The starting design is a helical minibinder of 85 residues, modelled against SsrA-binding protein from the Parcubacteria group.

Target sequence: MPVIMENKQARWRYHIIETWEAGIVLSGQEVKSLKTGHGDIRNAYISVRPVARPGKRRQRFEALLINAHIPPYAKAGPLPSYDPLRPRWLLFHGRELMALVGKMQMAGLTLVPLRVYTLNRRLKILVGLARGKSAVDKRATIRRREVERELRRHVLQRKR

Starting binder sequence: DEERELALEFIAELERATNPREARRVFRRFIRRFRRAASSALAEEFVERLQNVFDYYPELDADDADTVVVILMREAKQYLRQLSQ

Computed backbone of the complex, before any changes:
């Protein structure tokens, strides 16, 4: 699987408990831009928030990729309304997202972006359910030490 | 204008959708009408993002339909904000 972007700092900042694969809502020009290798998720994060729908009894959630930088694709011509940092919805199956929300509530866990890659001709994002390292560990890793291992091998720890 | 009215109608219809077939019908009707009404780069990106969502869920079950409806509504609201800028 070709890797498009990687958040090398994530393993330095977090203990990664489990991983999930999701889709990303992208336009055609965003897909082309990412394939040039100039996208950046190092400071990106995932916001999960409840959604209220009138007449629906079950609580639903949405997941947004925030602060991911995708520059405009140079060959697409002028894109005056394009925001390279626009929020982007992540695509999970509904039962997956509900399971993730349940796990996140259990111990102050958070969901962080790990890498973007191609699978079956579509762009996917690997997200990690993560626990922050202690304040001492976080201060040590704020100097942006690179996290190298495990995730480069595309070893996916998925909740069944 | 027509783009705005179609997007507002789309949001309202999505909000009322109660099952996967209804959500799919609302989406297909909107895309057909919107493509006839709008051709800007902003509109084209919006349509591509909506189609990206729909294509991720080729077998749209009831749990996925709720997720899709939420995302499509959010994308349409974002588009309306961009039109206002």
């Amino acid at each position: 699987m070709p890797v498009i972007m990687e958040n090398k700092q994530a393993r330095w900042r977090y203990h990664i408990i489990e991983t999930w694969e999701a889709g990303i809502v992208l336009s055609g020009q965003e897909v082309k831009s990412l394939k040039t290798g100039h996208g950046d998720i190092r400071n990106a994060y995932i916001s999960v928030r409840p959604v209220a729908r009138p007449g629906k009894r079950r609580q639903r959630f949405e997941a947004l990729l925030i602060n991911a930088h995708i520059p405009p694709y140079a060959k697409a011509g002028p894109l005056p309304s394009y925001d390279p940092l626009r929020p982007r919805w992540l695509l999970f199956h509904g039962r997956e997202l509900m399971a993730l929300v349940g796990k996140m509530q259990m111990a102050g866990l958070t969901l962080v972006p790990l890498r973007v890659y191609t699978l079956n001709r579509r762009l996917k994002i690997l997200v990690g359910l993560a626990r922050g390292k202690s304040a001492v560990d976080k201060r040590a890793t704020i100097r942006r030490r690179e996290v190298e291992r495990e995730l480069r091998r595309h070893v996916l720890q998925r909740k069944r | 204008d027509e783009e705005r009215e179609l997007a507002l109608e789309f949001i309202a219809e999505l909000e009322r959708a109660t099952n996967p077939r209804e959500a799919r019908r609302v989406f297909r009707r909107f895309i057909r009408r919107f493509r006839r009404a709008a051709s800007s780069a902003l509109a084209e990106e919006f349509v591509e993002r909506l189609q990206n969502v729909f294509d991720y869920y080729p077998e749209l079950d009831a749990d996925d339909a709720d997720t899709v409806v939420v995302i499509l509504m959010r994308e349409a609201k974002q588009y309306l904000r961009q039109l206002s800028q």

All structures and outcomes here are computed predictions, not measurements.

The binder sits mainly on its third and fourth helices. Helix 3 and the following loop lie along target residues Gly23 to Gly28 and Leu91 to His93, mixing nonpolar packing with hydrogen bonds to the target backbone. Helix 4 covers target Val51 and Trp89 and forms salt bridges with target Arg53, Arg58, Arg60 and Glu62. Each trial makes one edit to the baseline, the best design so far.

## Trial 1: Asn52 to Asp

Binder Asn52, in helix 3, hydrogen-bonds to the backbone of target Leu26. With Asn52 to Asp, the predicted association seems to deteriorate, and the edit is dropped. Asp52 rests against target Val25 without that bond, and binder Glu48 and Arg49 lose contact with target Ser27. The site probably needs a hydrogen-bond donor, which an amide supplies and a carboxylate cannot.

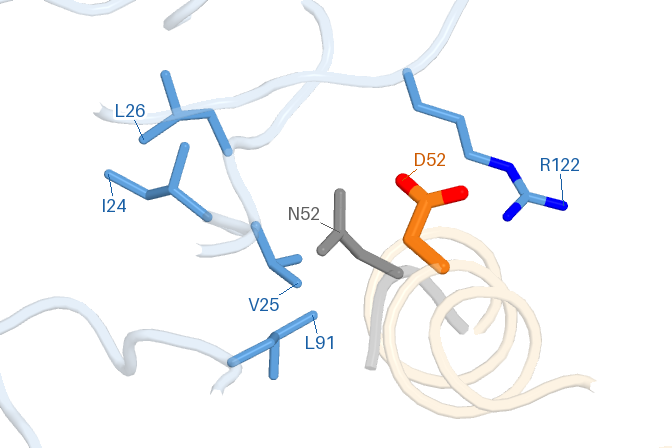
Asn52 to Asp, with the old side chain gray, the new one orange and target residues, including Val25 and Leu26, blue. Only one of the repeated predictions is pictured each time, with dashes for its possible hydrogen bonds; some don't hold up in repeat predictions, and the text doesn't count them.

## Trial 2: Ala41 to Gly

Binder Ala41, in helix 3, only grazes target Leu79. With Ala41 to Gly, predicted binding holds steady, and the baseline stands. Gly41 makes no lasting target contact, suggesting that the methyl group contributes little.

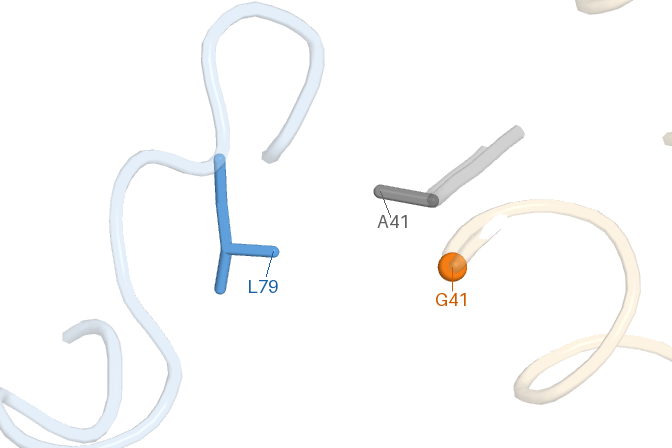
Ala41 to Gly beside target Leu79.

## Trial 3: Val53 to Phe

Binder Val53, in helix 3, nestles against target Val25 and Leu91. With Val53 to Phe in place, modelled binding is far weaker than for the baseline, so valine stays. The ring also reaches target Trp89, but the binder shifts and its Tyr57 loses contact with target Leu91 and Phe92. Phenylalanine is likely too bulky for this space.

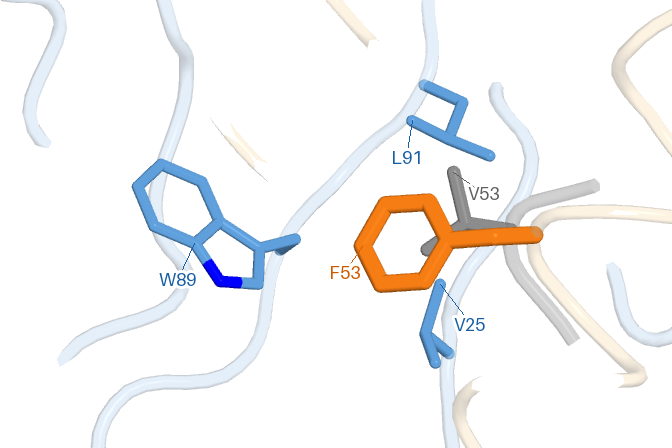
Val53 to Phe among target Val25, Trp89 and Leu91.

## Trial 4: Leu14 to Asp

Binder Leu14, in helix 1, has only marginal contact with target Arg53. When Leu14 to Asp is introduced into the baseline, predicted binding is weakened, and the edit is discarded. Asp14 has no stable target partner, and binder Glu48 loses its packing against target Ser27. The contacts explain little, though a charge replacing leucine may disturb the binder's own helix packing.

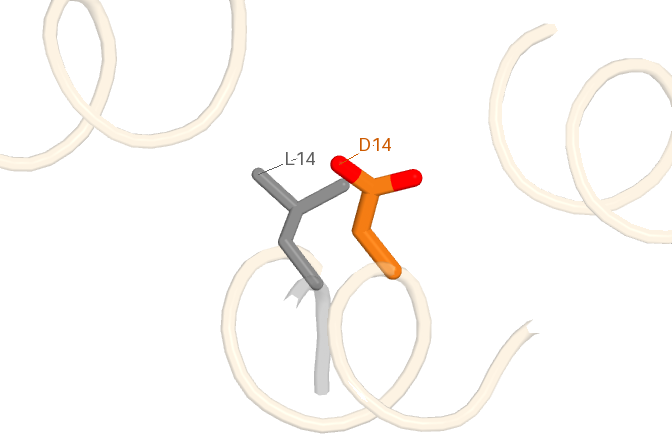
Leu14 to Asp, with no target residue near enough to draw.

## Trial 5: Glu48 to Lys

Binder Glu48, in helix 3, lies against target Ser27 and hydrogen-bonds to the backbone of Gly28. Set against the baseline, the Glu48 to Lys variant shows inferior computed binding and is not kept. Lys48 merely brushes target Leu26 and Gly28. Glutamate can accept a hydrogen bond from a backbone amide and lysine cannot, which probably accounts for the loss.

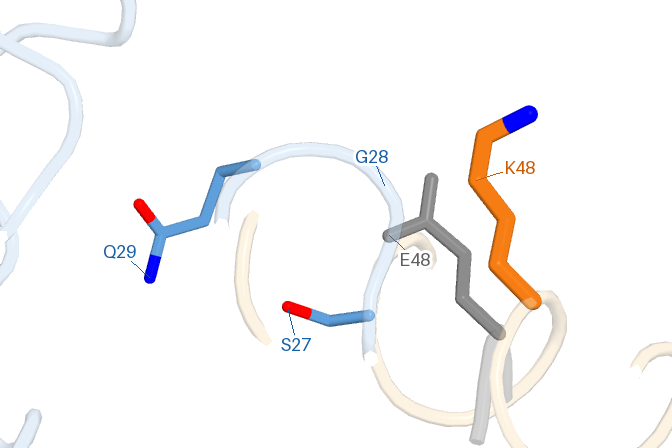
Glu48 to Lys near target Ser27, Gly28 and Gln29.

## Trial 6: Val53 to Met

Binder Val53 occupies the nonpolar patch formed by target Val25 and Leu91. Val53 to Met is evaluated for its effect on binding, and the prediction is unfavorable, so valine remains. Met53 touches the same two residues, so lost contacts do not explain the result. As with phenylalanine, a larger side chain may fit less well than compact valine.

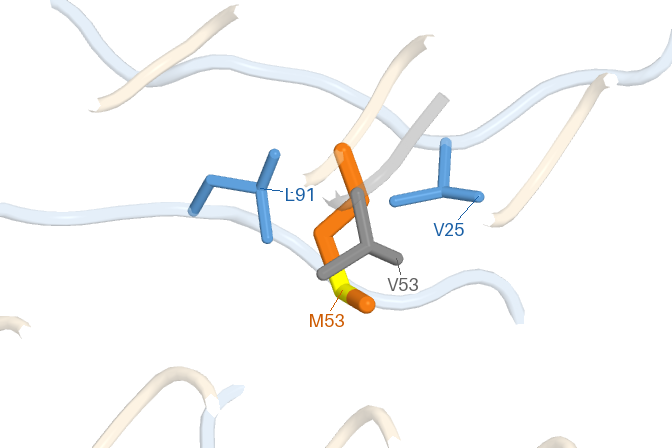
Val53 to Met beside target Val25 and Leu91.

## Trial 7: Glu15 to Phe

Binder Glu15, in helix 1, skims target Arg53 and Pro54. With Glu15 to Phe, the modelled association seems to hold, and the baseline is unchanged. Phe15 touches those residues just as lightly, although binder Asp63 gains a salt bridge to target Arg95. The position appears too peripheral for a ring to help.

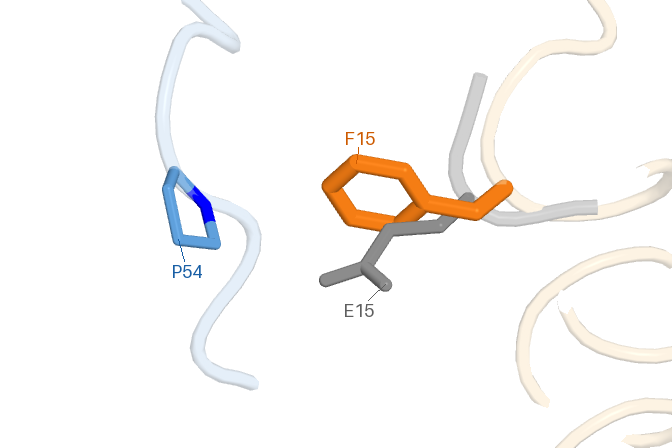
Glu15 to Phe near target Pro54.

## Trial 8: Glu45 to Ala

Binder Glu45, in helix 3, leans on target Ser27. With Glu45 to Ala, predicted binding improves, and the edit enters the baseline. Ala45 scarcely reaches Ser27, while binder Tyr56 gains a hydrogen bond to the backbone of target Gly23. Alanine favors helices and may also spare the cost of partly burying a charge that has no salt bridge to the target.

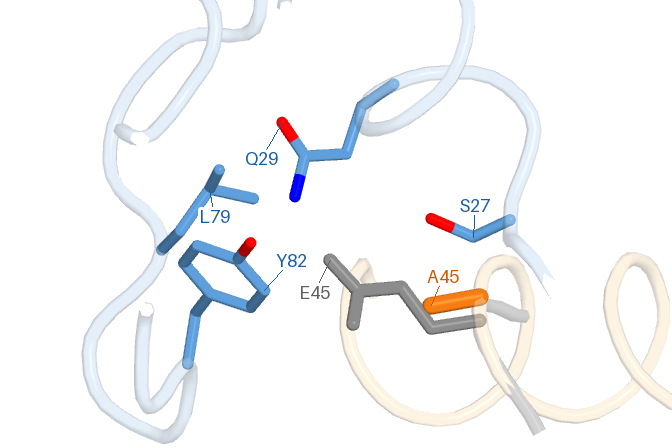
Glu45 to Ala with target Ser27, Gln29, Leu79 and Tyr82.

## Trial 9: Asn52 to Ile

Binder Asn52 still bonds to the backbone of target Leu26. With Asn52 to Ile in place, computed binding is much weaker than for the baseline, and asparagine is retained. Ile52 meets target Val25 but cannot form the bond, and binder Arg49 loses contact with target Ser27. Both replacements tried here suggest that packing is no substitute for the amide's hydrogen bond.

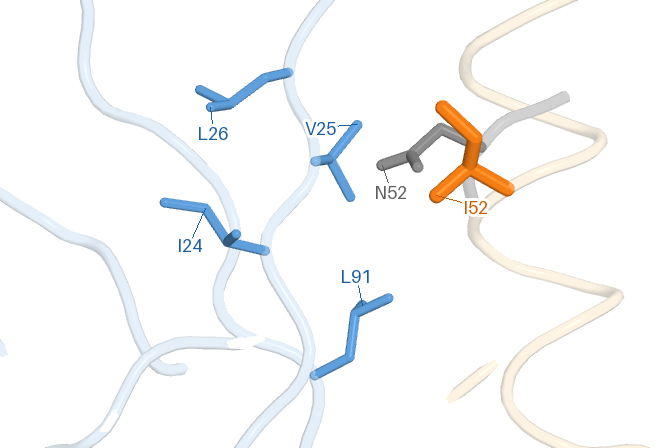
Asn52 to Ile with target Ile24, Val25, Leu26 and Leu91.

## Trial 10: Ser40 to Gly

Binder Ser40, in the loop before helix 3, has no persistent target contact. When Ser40 to Gly is introduced, predicted binding is improved, and the edit is carried forward. Gly40 does not engage the target either, and binder Tyr56 loses its packing with target Phe92. The contacts leave the gain unexplained, though glycine's backbone freedom may help helix 3 settle.

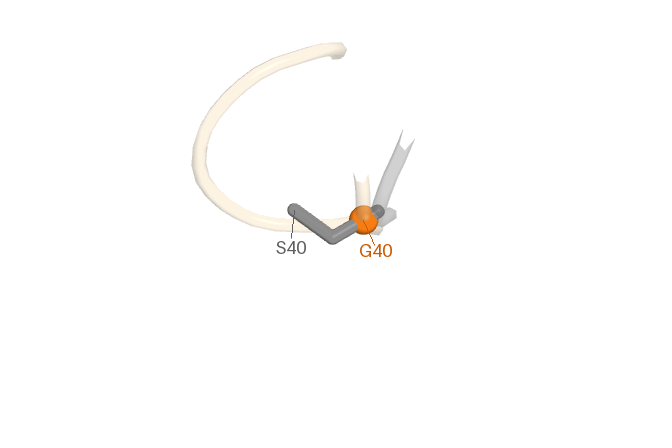
Ser40 to Gly, with no target residue within drawing range.

## Trial 11: Ala41 to Met

Binder Ala41 sits just within reach of target Leu79. Compared with the baseline, the Ala41 to Met variant is inferior in modelled binding and is set aside. Met41 packs against target Ala76 and Leu79, so added contact alone is not enough. Since glycine is tolerated here, the long side chain may crowd the edge of the interface.

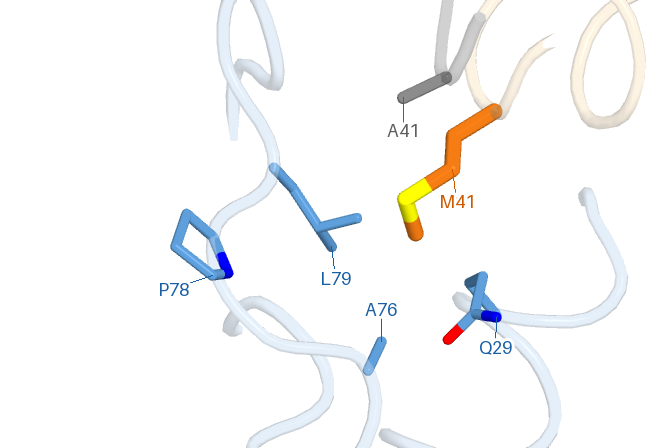
Ala41 to Met with target Gln29, Ala76, Pro78 and Leu79.

## Trial 12: Arg74 to Lys

Binder Arg74, in helix 4, forms a salt bridge with target Glu62, rests on target Trp89 and lies near the like charge of target Arg49. Arg74 to Lys is assessed, and its predicted effect on binding is neutral, so arginine stays. Lys74 preserves all three relationships, suggesting that either long, positive side chain serves.

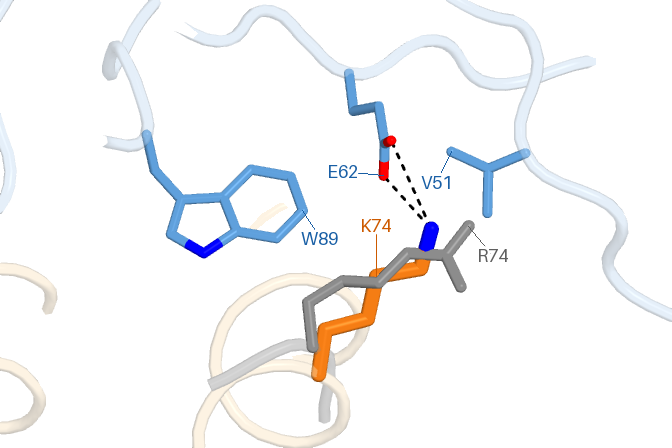
Arg74 to Lys with target Val51, Glu62 and Trp89.

## Trial 13: Val70 to His

Binder Val70, in helix 4, contacts target Val51 and Arg53. With Val70 to His, the predicted association seems to improve, and this variant becomes the baseline. His70 keeps target Val51, trades Arg53 for Trp89 and hydrogen-bonds to Glu62. Binder Thr67 and the backbone of binder Asp63 also gain hydrogen bonds to target Arg60. The imidazole probably suits this mixed surface by offering both a flat face and a donor.

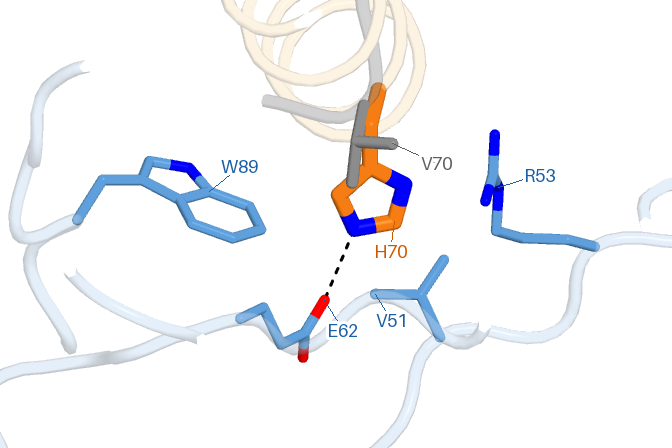
Val70 to His with target Val51, Arg53, Glu62 and Trp89.

## Trial 14: Tyr56 to Trp

Binder Tyr56, in helix 3, touches target Ala22, Gly23, Leu91, Phe92, His93 and Lys124, and hydrogen-bonds to the backbones of Gly23 and Leu91. With Tyr56 to Trp, computed binding weakens, and tyrosine is kept. Trp56 loses both bonds and the contacts with Phe92 and His93. The larger ring apparently cannot replace a hydroxyl that can both donate and accept.

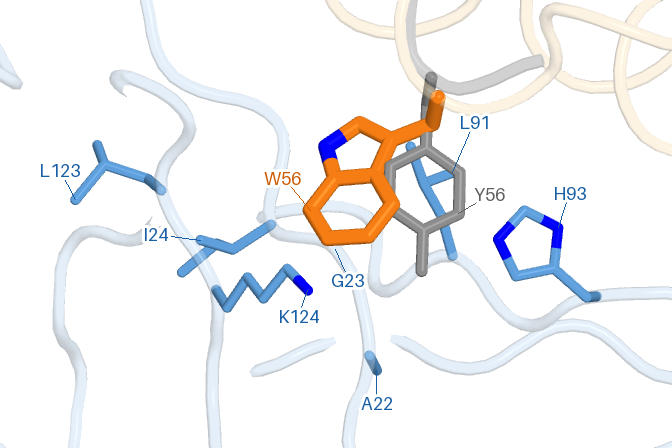
Tyr56 to Trp with target residues including Gly23, Leu91, His93 and Lys124.

## Trial 15: Val53 to Tyr

In this baseline, binder Val53 packs against target Val25 alone. With Val53 to Tyr in place, predicted binding is far weaker, and the edit is rejected. Tyr53 adds contact with target Leu91, but binder Tyr56 loses target Ala22 and Phe92, and binder Arg49 loses target Ser27. Extra bulk again seems to unseat neighboring contacts.

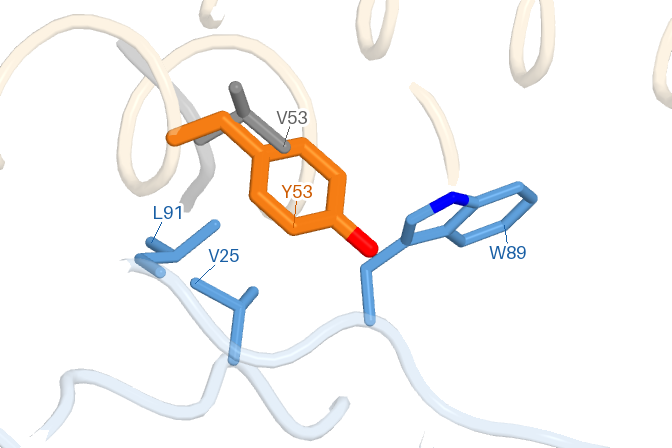
Val53 to Tyr among target Val25, Trp89 and Leu91.

## The final design and what the target wants

The best design overall combines Ser40 to Gly, Glu45 to Ala and Val70 to His. Its predicted binding is far better than that of the starting design, and its interface is modelled with confidence.

Final binder sequence: DEERELALEFIAELERATNPREARRVFRRFIRRFRRAASGALAEAFVERLQNVFDYYPELDADDADTVVHILMREAKQYLRQLSQ

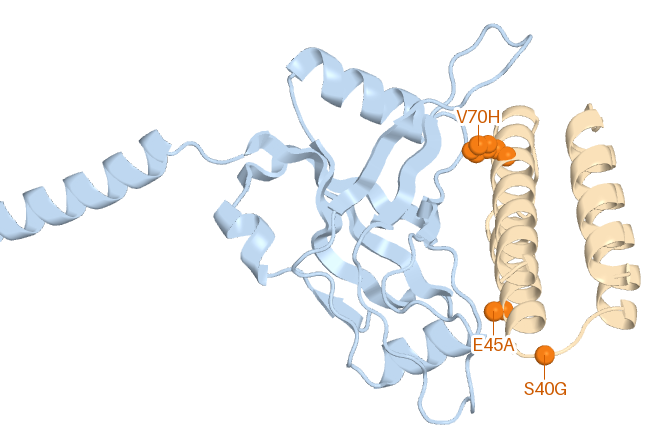
The final complex, with the target pale blue, the binder pale orange and side chains that differ from the start as orange spheres.

Along binder helix 3, the predictions favor side chains that hydrogen-bond to the target backbone: a carboxylate at 48, an amide at 52 and tyrosine at 56. They also favor compact, nonpolar valine at 53, and small residues at the edge, with glycine at 40, alanine or glycine at 41 and alanine at 45.

On binder helix 4, they favor histidine at 70 and accept arginine or lysine at 74, both positions facing target Glu62 and Trp89. Binder Asp63 and Asp66 pair with target arginines, and binder Tyr57 covers target Leu91 to His93, although no trial tests these positions.

The predictions argue against giving up the backbone hydrogen bonds, placing aspartate at binder position 14 or lengthening position 41. They weigh most heavily against isoleucine at 52 and an aromatic ring at 53.